Biochemist: The target is a sunflower (Helianthus annuus) phytocyanin domain, a cupredoxin: MPYLKLNLVAVTIIVMAYMHVSTMVRPSLHFVGGIEGWVPPPEPNYYEKWVKGEKFLKYDTAIFIFDTGSHTLAEVTKEAYDTCNTTNPIYIDTWGPAAVELDTVGVHFYICTMHCKSGQKITVDVKPRNDTF

The starting binder is a nanobody, numbered sequentially along its chain: QVQLQESGGGLVQAGGSLRLTCALSERDDNLLMLGWFRQPPGKEREFVASLDISDGITHYTDSVKGRFTISRDNAENTLYLQMNSLKTEDTAVYYCAALLRTSDSTGRPKFYWGQGTQVTVSS

Predicted structure:
Amino acid sequence: MPYLKLNLVAVTIIVMAYMHVSTMVRPSLHFVGGIEGWVPPPEPNYYEKWVKGEKFLKYDTAIFIFDTGSHTLAEVTKEAYDTCNTTNPIYIDTWGPAAVELDTVGVHFYICTMHCKSGQKITVDVKPRNDTF
Amino acid sequence: QVQLQESGGGLVQAGGSLRLTCALSERDDNLLMLGWFRQPPGKEREFVASLDISDGITHYTDSVKGRFTISRDNAENTLYLQMNSLKTEDTAVYYCAALLRTSDSTGRPKFYWGQGTQVTVSS
Repeated sequence: MPYLKLNLVAVTIIVMAYMHVSTMVRPSLHFVGGIEGWVPPPEPNYYEKWVKGEKFLKYDTAIFIFDTGSHTLAEVTKEAYDTCNTTNPIYIDTWGPAAVELDTVGVHFYICTMHCKSGQKITVDVKPRNDTF
Repeated sequence: QVQLQESGGGLVQAGGSLRLTCALSERDDNLLMLGWFRQPPGKEREFVASLDISDGITHYTDSVKGRFTISRDNAENTLYLQMNSLKTEDTAVYYCAALLRTSDSTGRPKFYWGQGTQVTVSS
């Protein structure tokens, strides 16, 4: 079935006449933390609550809005996440805003190396996309 | 690599309107997002609006919803920000931004920025 692209921003509906065949869910952007951005959270479970309203699919992009010098974005192991160990991140980005393409299915752990113990940390569970292998 | 140039800023009275324009130097198949950010006086750069290239979905920060509209003209390779019902708190340098997937060894997308255009809203 050919793909149909609509110019209507609010609508991708589509689509009930379309049979089923290609129910493609397009890659989307996730602004981590919503209106607060990437900061020490205003309440203890802020990022946990925020992620529950999101669905992260492979090839989506997570965008972390922060000022350079005041925060960092680091991907870490689960052990480093749980203990806020900042010494050996998988990678670190010290310039904000930063973006991560979610190209690996599974659970990823992100912290700010400066404010992890204050709760500036998030777990992102990336799910497979129905139109990819 | 893509270059961005903003125009359309200026001085306007509260309640007025401005349209910002961002010219992109080239098309890029790796483009993920176009957006507008702003830096108010003495504050950090903050998100204003974005346009997701893959599906055309837009996002806005709460303080501008219903007043600002982001749009794109593909034929002209131009991004717009229509700003209506302007308030003094909208005073800022406005930056156009493009997020592109890179092909380098990091594999992480990078932001590209314009030089900024000043918007001043007087009471």

How does it sit?

Structural biologist: Every structure and binding effect here is computed, not measured. CDR1 and CDR2 meet target Leu29 and Phe31, while CDR3 covers target Ile63 and Pro97 through Glu101. Binder Arg101 and Arg108 form salt bridges with target Glu101 and Asp93, respectively.

Biochemist: Which direction does binding move with P109V?

Structural biologist: Sharply downward, in the prediction. In CDR3, Pro109 rests against target Ala99, Val100 and Glu101, whereas the mutant cannot be placed reliably. A branched side chain may fit poorly there.

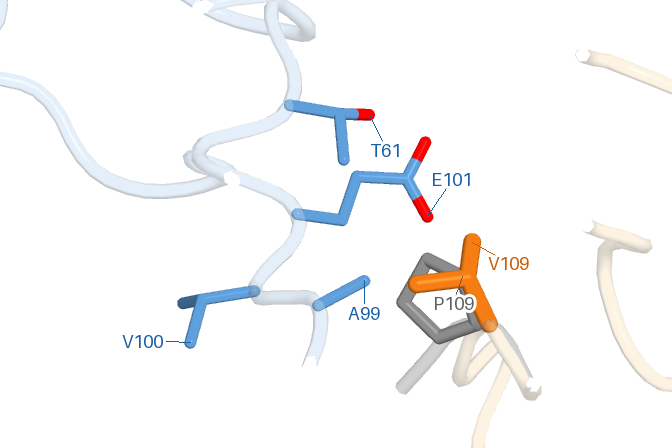
P109V beside target Ala99, Val100 and Glu101, with the old side chain gray, the new orange and target residues blue. Here and below, any dashes link polar atoms that lie close in one sampled model; only those that persist from model to model count as bonds in the text.

Biochemist: Briefly: S50F, L99Q and F111V, and binding?

Structural biologist: They are predicted to impair it greatly. Binder Ser50 meets target Phe31, while binder Leu99 and Phe111 share target Ile63. No dependable pose remains, perhaps because that nonpolar patch loses its cover.

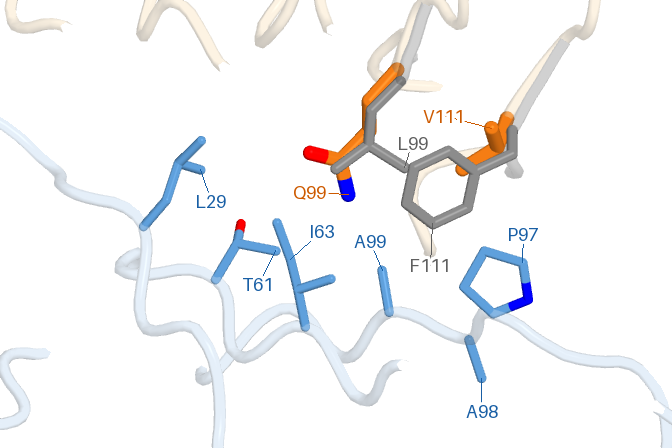
F111V and L99Q overlaid on the parent pose, near target Ile63, Pro97 and Ala99.

Biochemist: Does F111V alone compromise recognition of the target?

Structural biologist: Yes, predicted recognition suffers badly, with no clear pose. The binder's ring lies against target Ile63, Pro97 and Ala98, a surface valine probably cannot span.

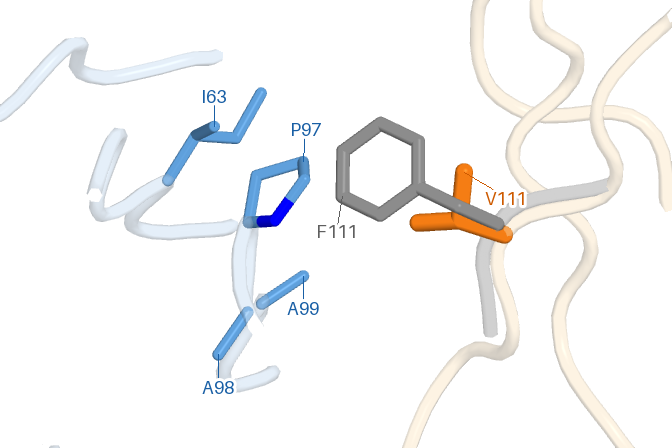
F111V overlaid on the parent pose, near target Ile63, Pro97 and Ala98.

Biochemist: Which way does binding go with L32M, S50N and F111Y?

Structural biologist: Far downward, as modelled, leaving the placement uncertain. Binder Leu32 only grazes target Thr61, and binder Ser50 meets target Phe31. Tyrosine's hydroxyl may suit the nonpolar patch poorly, but its effect is not isolated.

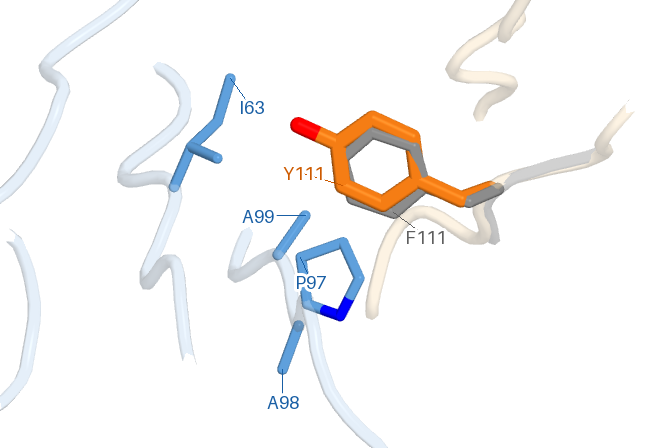
F111Y overlaid on the parent pose, near target Ile63, Pro97 and Ala98.

Biochemist: In brief, what do L32F, L99G and R108I do to binding?

Structural biologist: They impair predicted binding severely, and no pose is convincing. Glycine removes the side chain covering target Ile63 and Ala99, and isoleucine cannot replace the salt bridge to target Asp93. Either loss could matter.

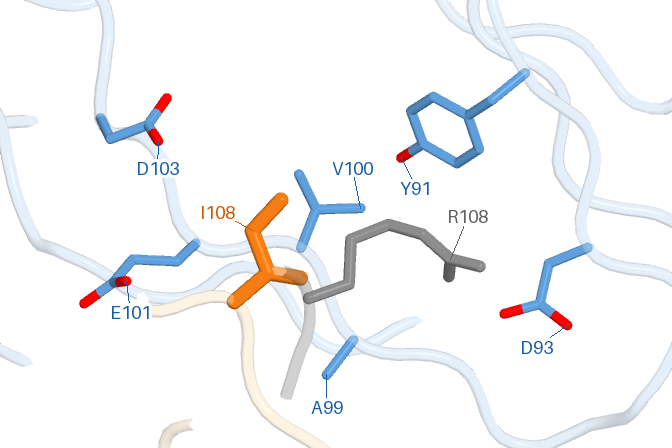
R108I overlaid on the parent pose, near target Tyr91 and Asp93.

Biochemist: Does D55E compromise recognition?

Structural biologist: Yes, computed recognition declines. Asp55 in CDR2 lies against target Arg26. Glutamate keeps the charge, so its extra length may be responsible, though the pose is too uncertain to tell.

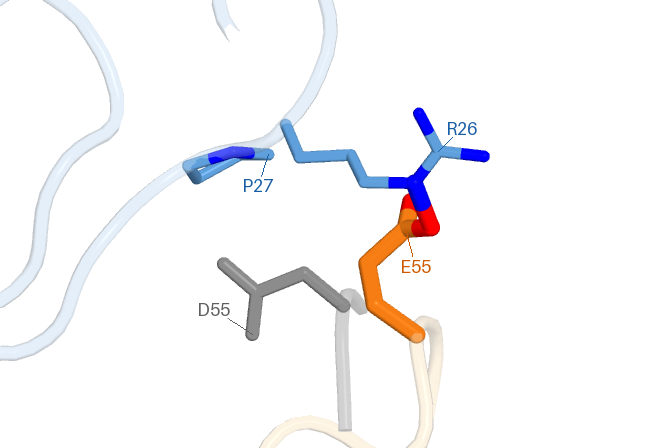
D55E beside target Arg26 and Pro27.

Biochemist: Where does binding move with D52V?

Structural biologist: Steeply downward, by prediction. Asp52 in CDR2 contacts target Leu29. Valine might seem a natural partner for leucine, yet the mutant has no settled pose, suggesting that aspartate's polar end matters.

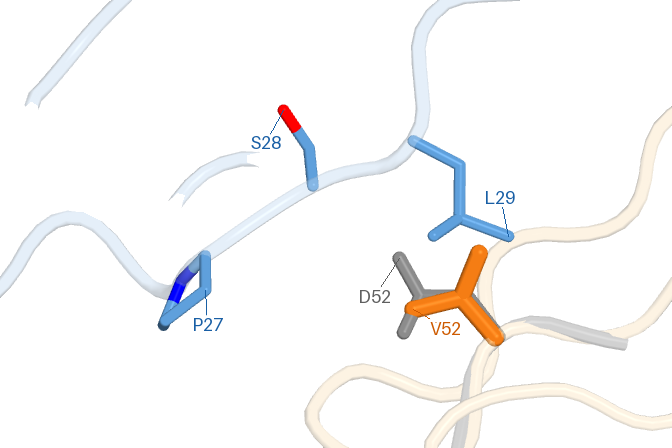
D52V overlaid on the parent pose, near target Pro27, Ser28 and Leu29.

Biochemist: Briefly: G107P and binding?

Structural biologist: It improves predicted binding, and this mutant becomes the parent sequence. Gly107 in CDR3 only brushes target Glu101, whereas proline rests against target Asp103. Binder Ser54 also gains contact with target Arg26. Proline may stiffen the loop in a useful shape.

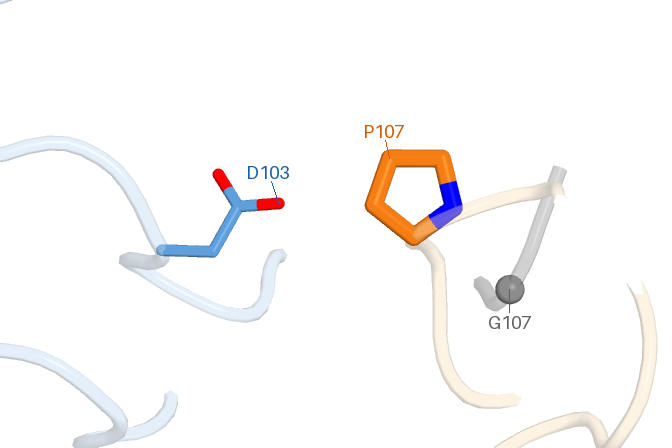
G107P beside target Asp103.

Biochemist: Do M33N, T58M and R108K compromise recognition?

Structural biologist: Yes, heavily in the model, with no trustworthy pose. Binder Met33 contacts target Leu29, binder Arg108 engages target Tyr91 and Asp93, and binder Thr58 has no steady partner. Keeping the positive charge is insufficient in this combination.

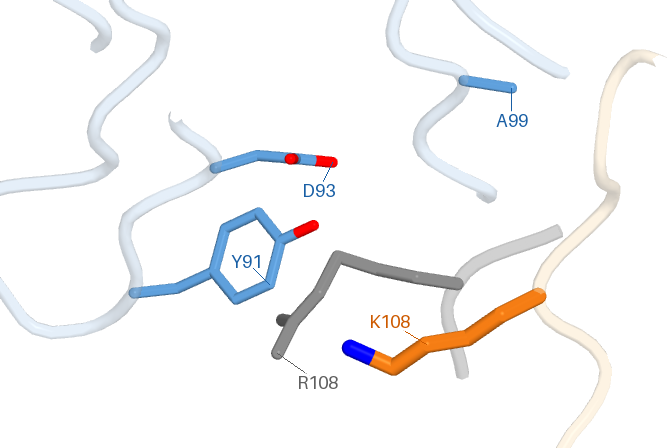
R108K beside target Tyr91 and Asp93.

Biochemist: Which direction does binding take with D52Q, T58E and R101S?

Structural biologist: A large drop is predicted. Binder Gln52 hydrogen-bonds to the backbone of target Pro27 and Leu29, while binder Glu58 finds no partner. Binder Ser101 loses the salt bridge to target Glu101, which a new hydrogen bond from binder Thr102 may not offset.

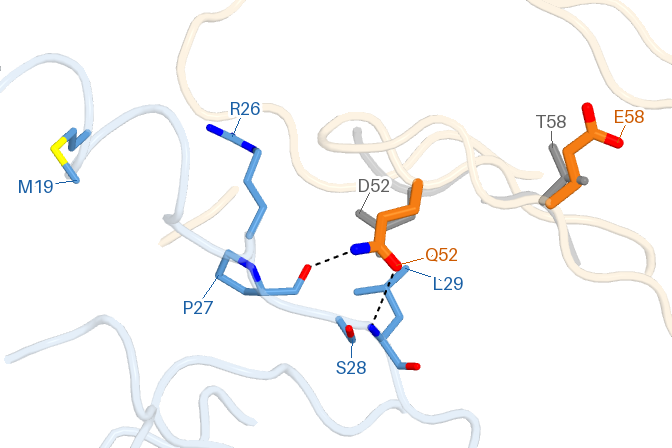
D52Q and T58E, with target Pro27, Ser28 and Leu29.

Biochemist: In short, how do D55N, T102S and P109A affect binding?

Structural biologist: They improve modelled binding, and all enter the parent sequence. Binder Ser102 gains a backbone hydrogen bond with target Glu101. Binder Ala109 keeps proline's contact with that glutamate but loses the others, and binder Asn55 skims target Pro27 and Ser28. No single substitution can take the credit.

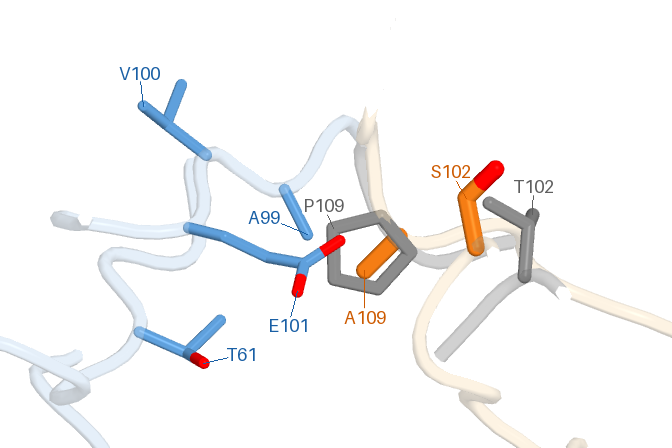
P109A and T102S beside target Ala99, Val100 and Glu101.

Biochemist: Is recognition compromised by L32I, D52N and S103T?

Structural biologist: Yes, greatly, by prediction. Binder Ile32 and Asn52 reach target Phe31, and binder Thr103 stays unengaged. However, the hydrogen bond from binder Asp52 to the target's Leu29 backbone disappears, a plausible cost.

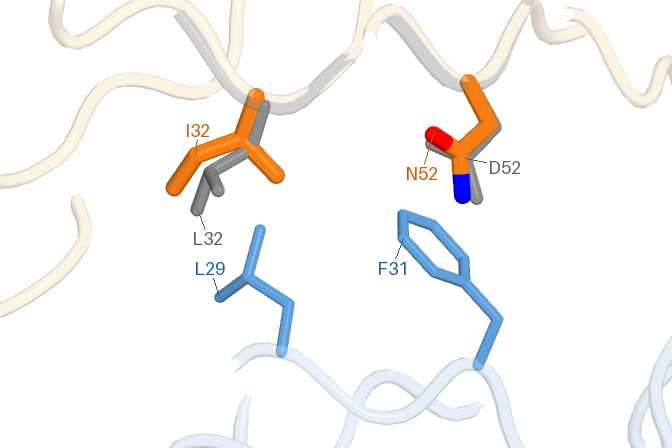
D52N and L32I near target Leu29 and Phe31, with the parent overlaid on the new pose.

Biochemist: Which way does A109I move binding?

Structural biologist: Far downward, as computed. Isoleucine adds contacts with target Thr61 and Ala99, but binder Ser102 loses its hydrogen bond and binder Phe111 leaves target Ala98. As with valine, branched bulk seems to disturb the loop's fit.

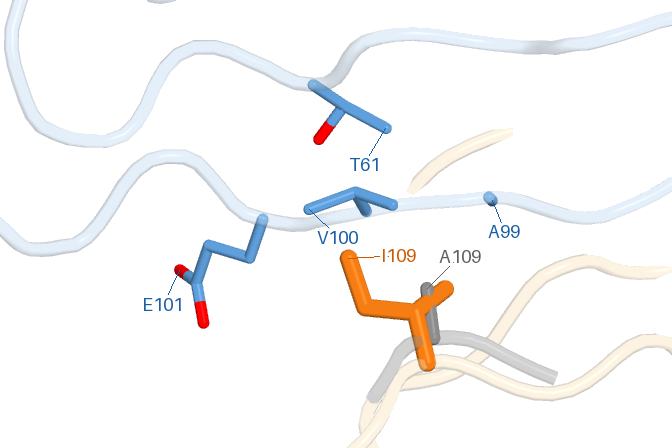
A109I beside target Thr61, Ala99 and Glu101.

Biochemist: Briefly: D52Y, S102T and F111Y, and binding?

Structural biologist: Severe impairment is expected, and the mutant lacks a reliable pose. The replaced residues engage target Leu29, Glu101 and the Ile63 patch, respectively, so the damage could arise at any of them.

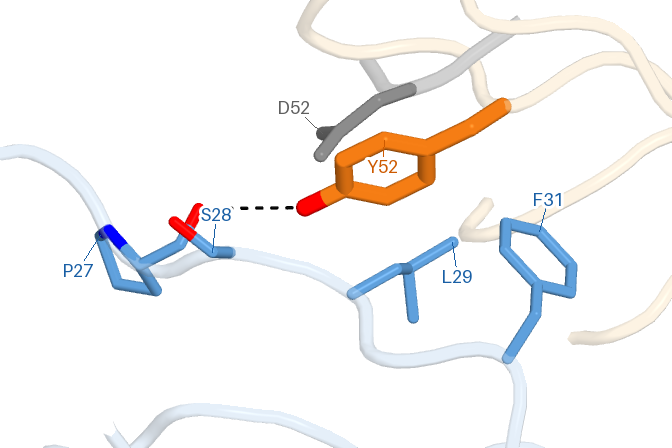
D52Y beside target Pro27, Leu29 and Phe31.

Biochemist: Do M33S, L99V and R108Y compromise recognition?

Structural biologist: Yes, predicted recognition falls sharply. Binder Ser33 still meets target Leu29, and binder Tyr108 adds target Val100. But binder Val99 loses target Ile63, and binder Ser102 loses its hydrogen bond. Valine may simply be too short.

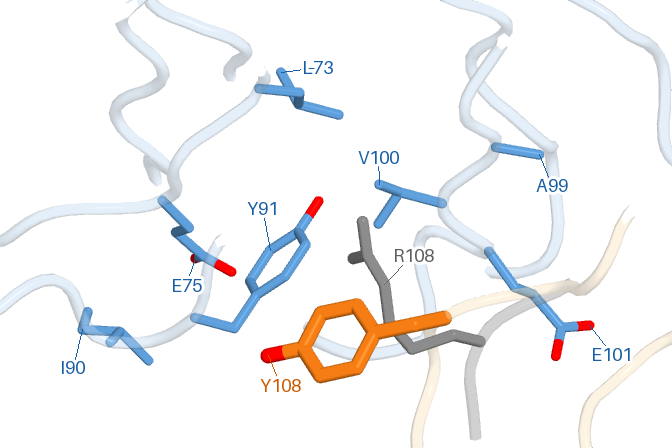
R108Y beside target Tyr91 and Val100.

Biochemist: Where does binding go with N55R, H59Y and A109I?

Structural biologist: Steeply downward in the model. Binder Arg55 hydrogen-bonds to target Ser28, and binder Tyr59 settles against target Phe31. Yet the losses seen with A109I alone recur, implicating isoleucine, and binder Arg108 leaves target Tyr91.

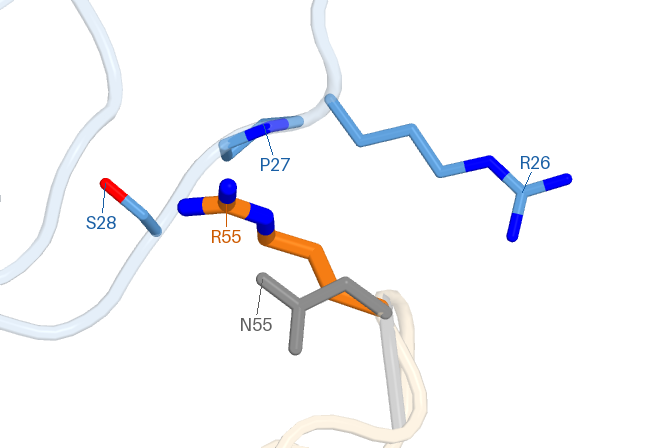
N55R beside target Arg26, Pro27 and Ser28.

Biochemist: R101T and binding?

Structural biologist: Impaired, and greatly so in the prediction. Threonine loses the salt bridge to target Glu101, the pose shifts, and contacts with target Pro27, Ile35 and Asp67 go too. Binder Arg108 gains a bridge to target Asp103, but the original bridge appears to anchor the arrangement.

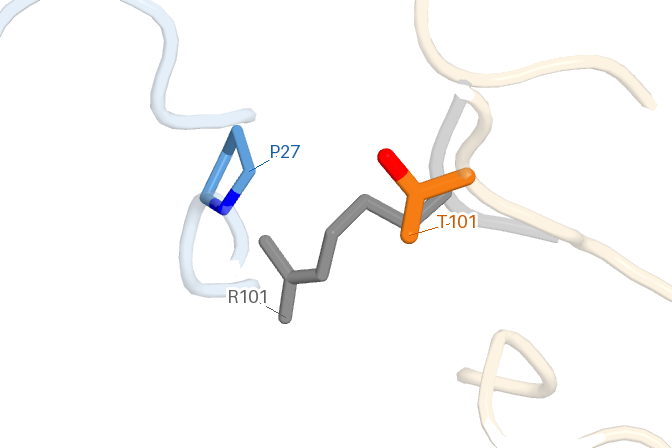
R101T with target Pro27, the parent overlaid on the new pose.

Biochemist: Does T106R compromise recognition?

Structural biologist: No, predicted recognition improves greatly, and the substitution is kept. Thr106 in CDR3 has no steady partner, whereas arginine forms salt bridges with target Glu101 and Asp103. Binder Pro107 also gains contact with target Val100. Matching this acidic patch apparently outweighs losing binder Ser102's hydrogen bond.

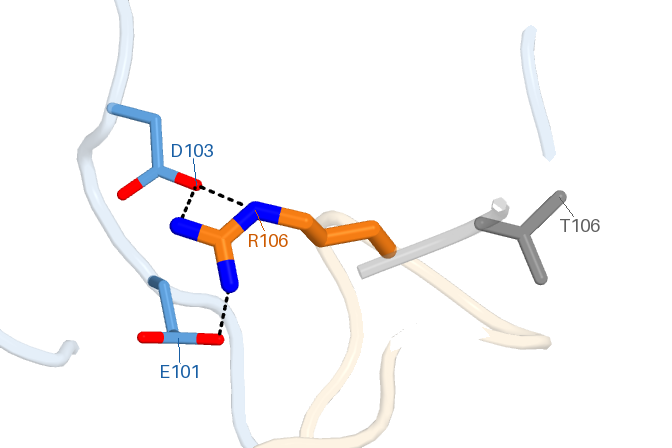
T106R beside target Glu101 and Asp103.

Biochemist: Which design comes out best?

Structural biologist: The one carrying D55N, T102S, T106R, G107P and P109A, predicted to bind far better than the start: QVQLQESGGGLVQAGGSLRLTCALSERDDNLLMLGWFRQPPGKEREFVASLDISNGITHYTDSVKGRFTISRDNAENTLYLQMNSLKTEDTAVYYCAALLRSSDSRPRAKFYWGQGTQVTVSS

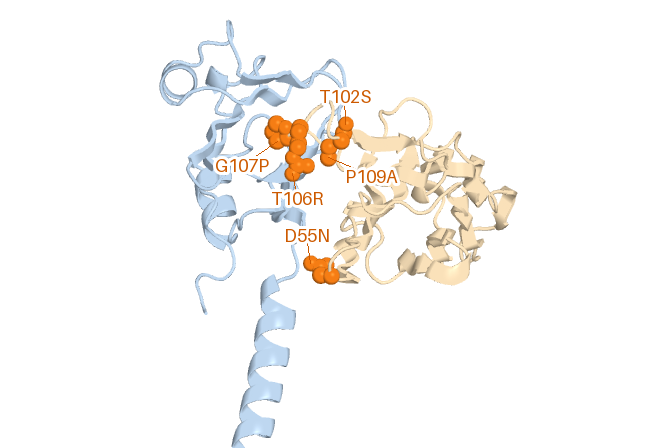
The final complex, with the target pale blue, the binder pale orange and changed side chains as orange spheres.

Biochemist: What does this target want from a binder?

Structural biologist: The predictions favor arginines at binder positions 101 and 106, facing the target's acidic Glu101 and Asp103 patch, with proline at binder 107 and a compact residue at 109. They favor binder Phe111 over the nonpolar surface around target Pro97, and binder Asp52 beside the target's Leu29 backbone. Binder Met33, Leu99 and Arg108 look worth keeping, though that evidence comes from combined substitutions.

They disfavor branched bulk at binder 109, valine at 52 or 111, glutamate at 55, and losing the charge at 101. Extra contacts seem of little help when the anchoring ones are disturbed.